# Editing a minibinder against a PadR family regulator

## The starting design

The starting design is a 67-residue minibinder directed at a PadR family transcriptional regulator from a Chloroflexota bacterium.

Target sequence: MKLEYFIIGLLKLKPLTGYDLKKFLDIEGRFIRRRTPLSQIYNTLNRMAENGLLTFENELQEGKPDRKVYTVTSKGDEYFMAWLTAPHQPSFRFQERDFLGKIMFAYYLDTPTILQQLRTELDYRKEQIAAFRPRSRALQVSPAFDGNLEHAQAIADLLHEYGASSVDHYVSWLESTIQFFENWNAD

Starting binder sequence: HMKPDELAHLIVTNVDYDKLTDEVKEKVNALAETFLEFWYSPPDDPEIIARLEKAAQEALDAIKASQ

A model of the two together, with the target as the first chain:
């Protein structure tokens, strides 16, 4: 997920400084993105303001540098909503967090749209499981292989077991999350 | 000349982060962490101001050495 989408999604809640965005990204954003350096946040804010996605006002502070308080423009909102509403394209790796970034801002979507995106992701993961899980995992090695094949096979199997259980847990979460949104509008 | 908090703010908000070496990034990140502590603290804490001055000078020296 691009940092710009995360920044706009947060600023749509309320106007914020780059320092407030850094604090939020480090705490509430920790599951979605790796930590972003403060200078990189400001480089991104400056570029977004230059491109007309954001605007800011300077607020004076006693004993501290002036604070730039950013707000989203109509162009910035359109840029964000185009991304958020776009048909979901599942990544090959389920560990990619871009989809979770969309879920974080799902309250800007109607329930049918987020359910369609969740079902698209779930179907893709089920298709991957069906395609890859039945495959043989026997390592194929050349006669020149000078390692311990039994040990190499055992390590490969351990890594596979971790990956397989991780995607099974993710599929269970997707199913539970679909059920949550199905019930959200059942009243 | 320039107060430590003003120098720290200038460095952190204006450096082209992605063009920095890893060594310089480490110093700029350390400065940014100290400045964030200052930003959410009372503005006249002499201990934080002294830490800002040291961290800002180390970041500035690292930037100059990389050029």
């Amino acid at each position: 997920m691009k940092l710009e989408y995360f920044i706009i999604g947060l600023l749509k809640l309320k106007p914020l400084t780059g320092y407030d965005l850094k604090k939020f990204l480090d705490i509430e954003g920790r599951f979605i993105r790796r930590r972003t350096p403060l200078s990189q946040i400001y480089n991104t804010l400056n570029r977004m303001a230059e491109n007309g996605l954001l605007t800011f006002e300077n607020e004076l502070q006693e004993g501290k540098p002036d604070r730039k308080v950013y707000t989203v423009t109509s162009k910035g909102d359109e840029y964000f909503m185009a991304w958020l509403t776009a048909p979901h394209q599942p990544s090959f790796r389920f560990q990619e967090r871009d989809f979770l970034g969309k879920i974080m801002f799902a309250y800007y979507l109607d329930t049918p749209t987020i359910l369609q995106q969740l079902r698209t992701e779930l179907d893709y993961r089920k298709e991957q499981i069906a395609a890859f899980r039945p495959r043989s995992r026997a390592l194929q090695v050349s006669p020149a292989f000078d390692g311990n094949l039994e040990h190499a096979q055992a390590i490969a199997d351990l890594l596979h077991e971790y990956g397989a259980s991780s995607v099974d847990h993710y599929v269970s979460w997707l199913e539970s999350t679909i059920q949550f949104f199905e019930n959200w509008n059942a009243d | 000349h320039m107060k430590p908090d003003e120098l720290a703010h200038l460095i952190v908000t204006n450096v082209d982060y992605d063009k920095l070496t890893d060594e310089v990034k480490e110093k700029v990140n350390a400065l940014a962490e100290t400045f964030l502590e200052f930003w959410y603290s009372p503005p006249d804490d002499p201990e934080i101001i002294a830490r800002l001055e040291k961290a800002a000078q180390e970041a500035l020296d690292a930037i100059k050495a990389s050029q």

All structures and outcomes described here are computed, and none has been measured.

The binder meets the target with two helices and the loop after each. From the first helix, H9, V12 and T13 reach the target's Y19, L38 and Y42 respectively, and the following loop lies along target P37, S39, Q40 and N43. The second helix gathers F35, L36, W39 and Y40 around target Y19, while its end and the next loop meet the target loop containing K64 and P65. Each step edits the incumbent, the best design so far, and is compared with it.

## Step 1: Y17L/F38W

Binder Y17 rests against target P37, S39 and Q40 and shares a backbone hydrogen bond with N43, while binder F38 touches target K64. With leucine and tryptophan in their places, predicted binding is sharply reduced, and the pair is dropped. The variant has no reliable placement on the target, and this step alone cannot say which edit is responsible.

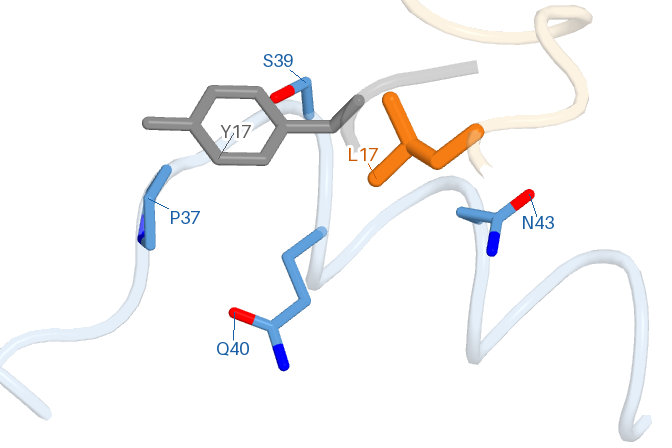
Binder Y17L beside target P37, S39, Q40 and N43, with the old side chain gray, the new one orange and target residues blue. Throughout, dashed lines are the polar contacts of just the one model drawn; the discussion ignores those that don't recur across predictions.

## Step 2: T13K/E33D

In the binder's first helix, T13 touches target Y42; in the second, E33 forms a salt bridge with target R35. The double variant comes out far behind in the prediction and is discarded. Its position on the target is uncertain. A long, charged lysine might fit poorly against Y42, or the shorter aspartate might miss R35, but the effects cannot be separated here.

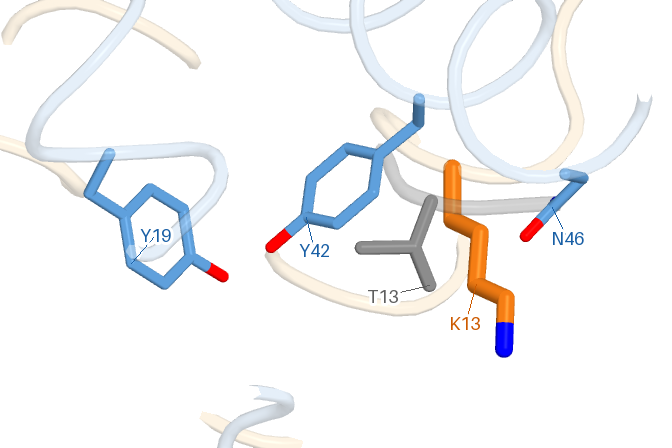
Binder T13K with target Y19, Y42 and N46.

## Step 3: Y17S

Serine replaces only binder Y17, the loop residue covering target P37, S39 and Q40. This edit is predicted to weaken binding greatly, so tyrosine stays. No dependable binding arrangement emerges. Serine probably offers too little surface to cover the patch. Leucine may have been a poor substitute for the broad ring in step 1 as well, although it was never tried alone.

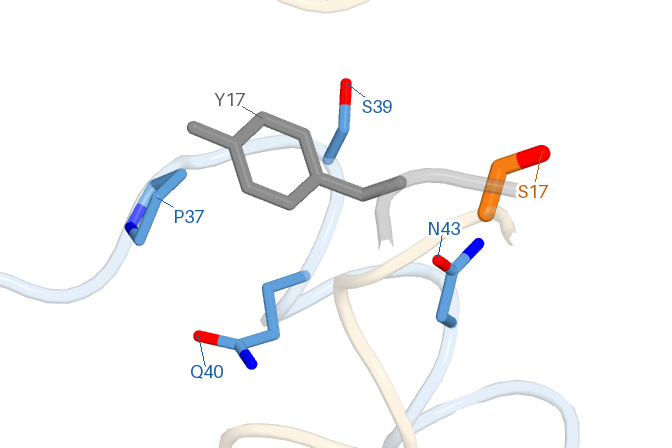
Binder Y17S laid onto the earlier design's pose, near target P37, S39, Q40 and N43.

## Step 4: H9Y

Binder H9 hydrogen-bonds to target Y19 and lies against both that residue and P65. The tyrosine variant is expected to be a weaker binder and is set aside. The new ring touches the same residues but makes no hydrogen bond to Y19. Elsewhere, binder Y40 loses its hydrogen bonds to target D20 and the Y19 backbone, while binder T13 gains a backbone hydrogen bond with target N46. The polar contacts lost around Y19 seem to outweigh that gain.

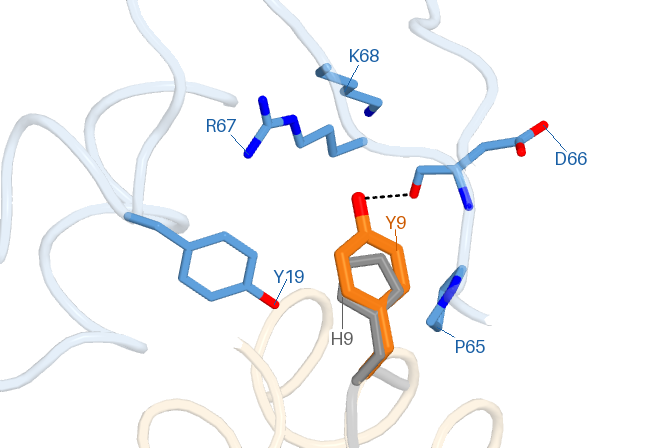
Binder H9Y among target Y19, P65, D66, R67 and K68.

## Step 5: E33D

This edit shortens binder E33, the salt-bridge partner of target R35, while keeping its charge. Predicted binding is essentially unchanged, and the incumbent stands. Aspartate makes no lasting contact with the target, so the bridge appears dispensable. By inference, T13K is the likelier source of the loss in step 2.

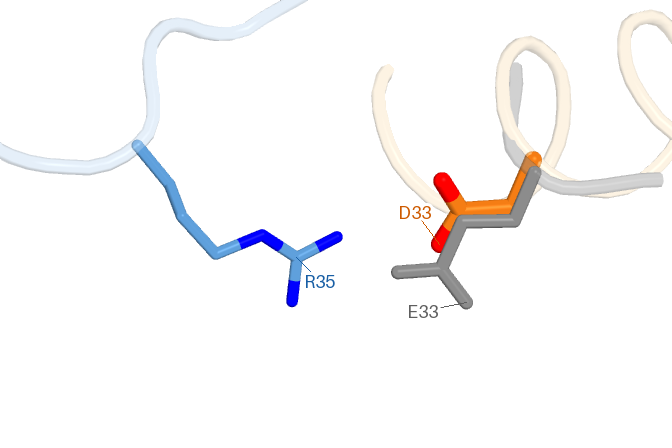
Binder E33D and target R35.

## Step 6: D18F/S41A

Both edits fall in binder loops, where D18 hydrogen-bonds to target Q40 and S41 shares a backbone hydrogen bond with target K64. Together they are predicted to destabilize the complex severely, and neither is kept. The model cannot place this variant with confidence. Phenylalanine cannot reproduce aspartate's hydrogen bonding, and losing the serine hydroxyl might alter its loop, but neither explanation is tested separately.

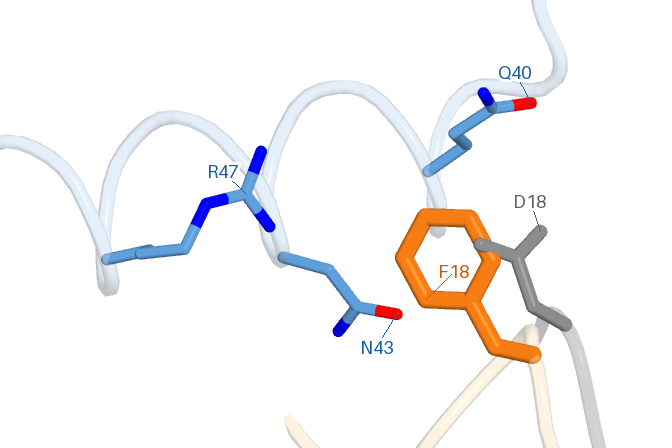
Binder D18F near target Q40, N43 and R47.

## Step 7: A32G/F35L

Two side chains shrink in the binder's second helix: A32, which touches target L38, and F35, which touches target Y19 and P65. The variant comes out ahead in the prediction and becomes the incumbent.

G32 only grazes L38, and L35 keeps Y19 but gives up P65. Binder L36 also leaves L38. In exchange, binder V12 settles against target S39, binder N29 reaches target P37, and binder E33 adds a salt bridge with target K22. Reduced bulk may let the helix seat differently, though the benefit cannot be assigned to either edit.

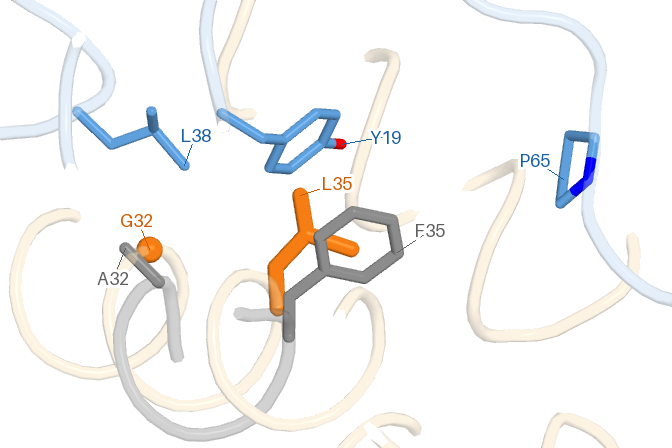
Binder F35L and A32G facing target Y19, L38 and P65.

## Step 8: F38W

Binder F38, near the end of the second helix, lies against target K64. Tryptophan here is predicted to strengthen binding and is carried forward. The larger ring rests on target P65, binder W39 picks up contact with K64, and binder D5 draws away from P65. Aromatic faces often stack well on proline, which may explain the gain. The result also points toward Y17L as the trouble in step 1, although the surrounding sequence now differs.

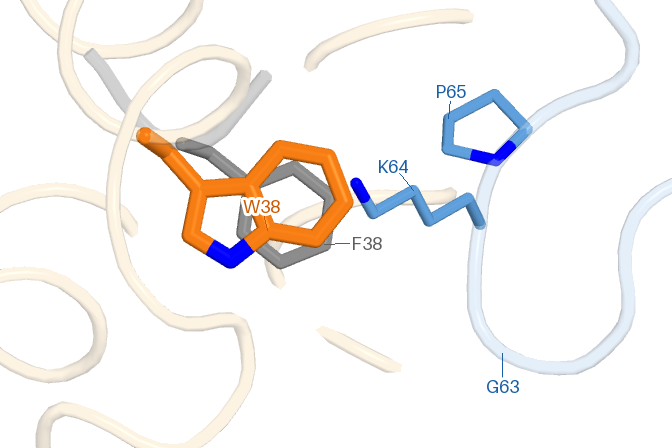
Binder F38W beside target G63, K64 and P65.

## Step 9: L35K

Lysine replaces binder L35, which sits against the ring of target Y19. The variant is expected to be a much weaker binder, and leucine is retained. No trustworthy complex is obtained. A plausible reason is that a charge in this largely nonpolar cluster would have to shed water without finding a partner.

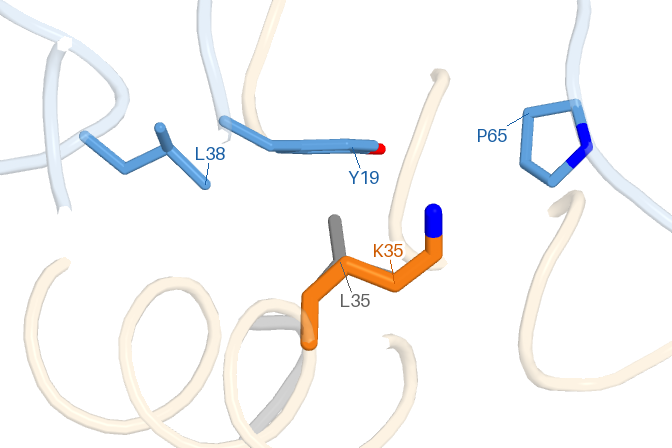
Binder L35K laid onto the earlier design's pose, with target Y19, L38 and P65.

## Step 10: W39M

Binder W39 spans target Y19, K64 and R67. With methionine, predicted binding is reduced, and the edit is dropped. M39 still touches Y19 and R67, but at K64 it exchanges packing for a backbone hydrogen bond. Binder W38 also gains a backbone hydrogen bond with K64, and binder Y40 closes against target Y19. These additions apparently cannot replace the broad, rigid surface of tryptophan.

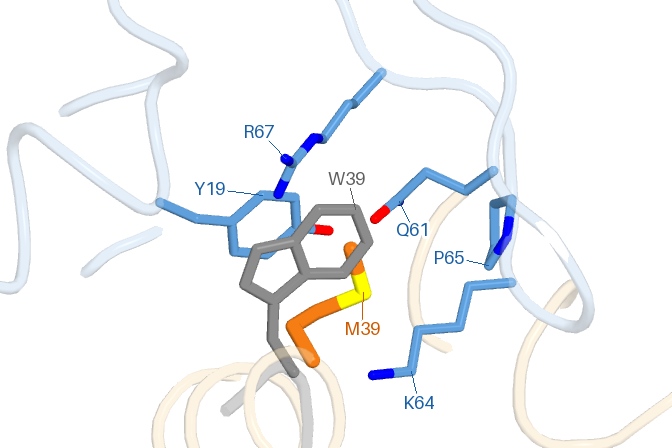
Binder W39M among target Y19, Q61, K64, P65 and R67.

## Step 11: D5S/V12P

In the binder's first helix, D5 only brushes target P65, whereas V12 nestles against target L38 and S39 and shares a backbone hydrogen bond with the latter. The pair is predicted to weaken binding drastically and is discarded. Where the variant would sit is unclear. Proline is the natural suspect, since it lacks an amide hydrogen and tends to distort helices, but it is not tested alone.

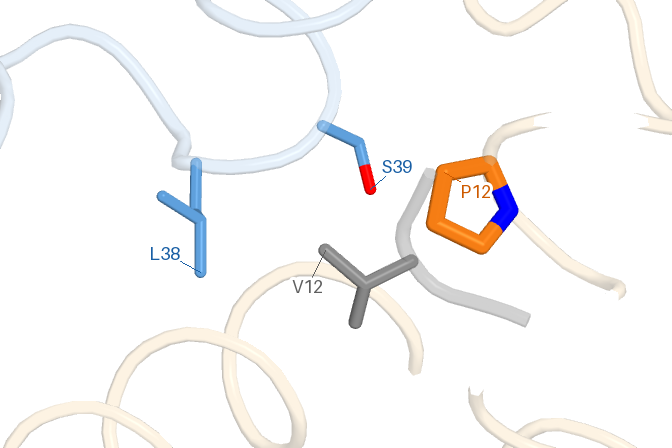
Binder V12P laid onto the earlier design's pose, beside target L38 and S39.

## Step 12: D18R/E33L

Binder D18 now has only marginal contact with target Q40 and N43. Binder E33 forms salt bridges with target K22 and R35, while lying near the like-charged target D26. Replacing both acids leaves the variant far behind in the prediction, and the incumbent stands. No credible pose is found. The shift toward positive charge may suit this lysine- and arginine-bearing surface poorly, but either edit could be responsible.

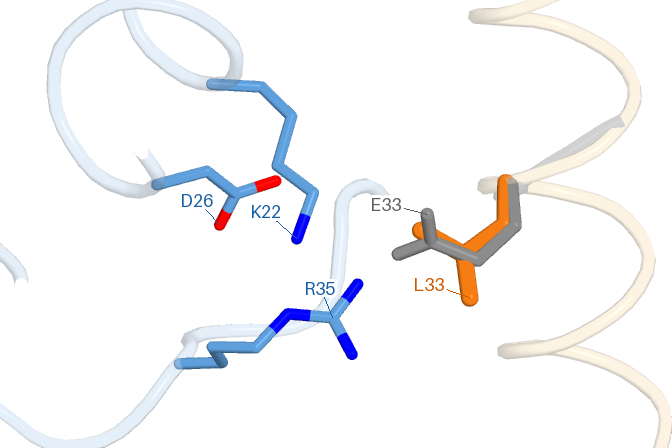
Binder E33L laid onto the earlier design's pose, near target K22, D26 and R35.

## Step 13: H9M

Methionine replaces binder H9, which both touches and hydrogen-bonds to target Y19. Predicted binding is greatly reduced, so histidine stays. M9 keeps contact with Y19 and reaches target Y42, but the hydrogen bond is gone. Tyrosine loses the same bond in step 4, suggesting that this position needs a well-placed polar group as well as packing.

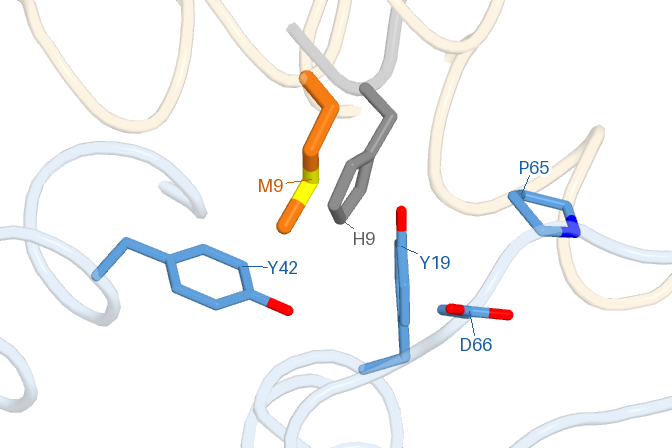
Binder H9M with target Y19, Y42, P65 and D66.

## Step 14: D5G

This edit removes the side chain of binder D5, which makes only glancing contact with target P65. It is predicted to stabilize the complex, and the variant becomes the incumbent.

Glycine is just as peripheral, and the differences appear elsewhere. Binder W38 gains a backbone hydrogen bond with target K64, although binder W39 stops packing there. Binder Y40 now leans on target Y19 and hydrogen-bonds to its backbone. Removing the aspartate may allow a better seating, but the contacts at position 5 do not explain the gain.

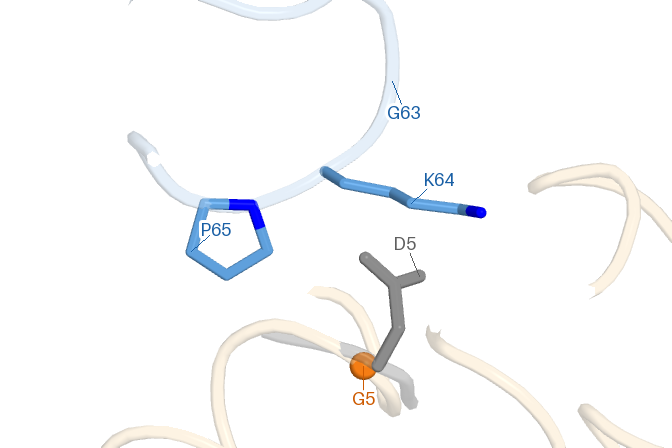
Binder D5G near target G63, K64 and P65.

## Step 15: L36T

Binder L36 lies between target Y19 and K22. Threonine leaves predicted binding about level and is not adopted. It preserves both contacts, though binder T13 loses a backbone hydrogen bond with target N46. A smaller, partly polar side chain seems sufficient here.

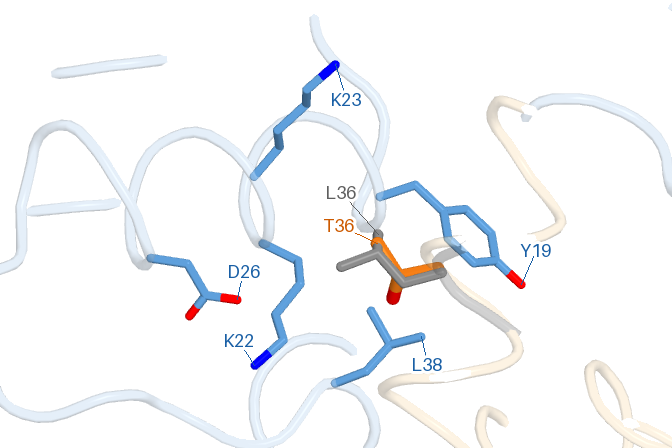
Binder L36T among target Y19, K22, K23, D26 and L38.

## Step 16: L35V

Valine shortens binder L35, the nonpolar neighbor of target Y19. The prediction shows no appreciable change, and the incumbent keeps its leucine. V35 still reaches Y19. Taken with the lysine result, this suggests that nonpolar character matters more here than exact size.

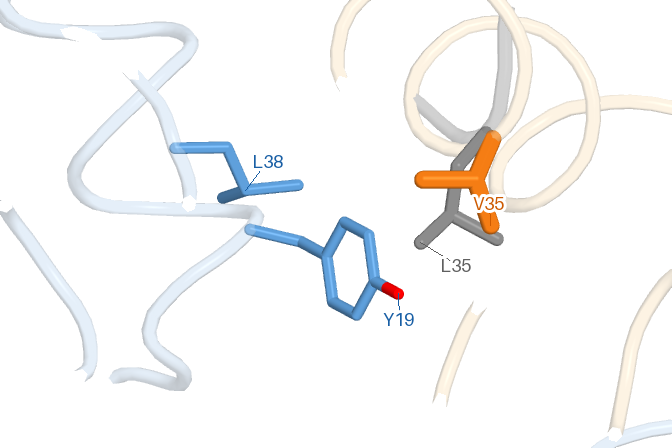
Binder L35V facing target Y19 and L38.

## The final design

The best design overall carries D5G/A32G/F35L/F38W. It is expected to be a much stronger binder than the starting design, and its interface is modelled with confidence.

Final binder sequence: HMKPGELAHLIVTNVDYDKLTDEVKEKVNALGETLLEWWYSPPDDPEIIARLEKAAQEALDAIKASQ

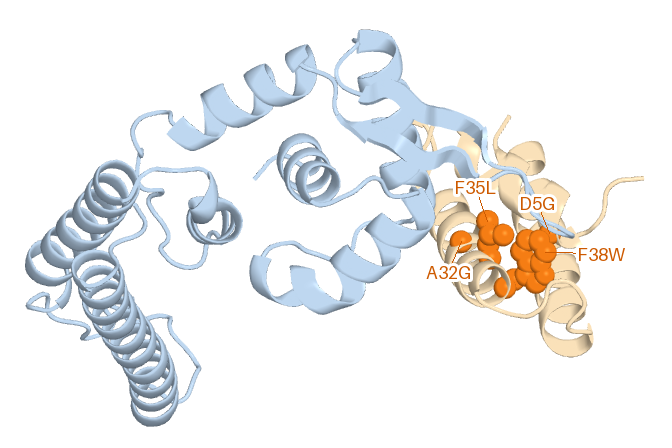
The whole final complex, with the target pale blue, the binder pale orange and side chains that differ from the start shown as orange spheres.

## What this target wants from a binder

The predictions favor surrounding target Y19 with a hydrogen-bonding histidine at binder position 9, a nonpolar leucine or valine at 35, and leucine or threonine at 36. Binder Y40 completes this group and hydrogen-bonds to target D20, though it was never varied. Along the target's K64 and P65 loop, tryptophan is preferred at binder positions 38 and 39.

On the other side of the interface, the predictions favor a broad tyrosine at binder position 17 over target P37, S39 and Q40, with V12 and T13 retained beside target L38 and Y42. Glycine is preferred to aspartate at binder position 5, and G32 is supported only together with L35. Binder position 33 tolerates a shorter acid, at least in the starting design.

The clearest things to avoid, by prediction, are losing the hydrogen bond at binder position 9, serine at 17, lysine at 35 and methionine at 39. Proline at 12, lysine at 13, and phenylalanine or arginine at 18 also warrant caution, although each was tried only alongside another edit.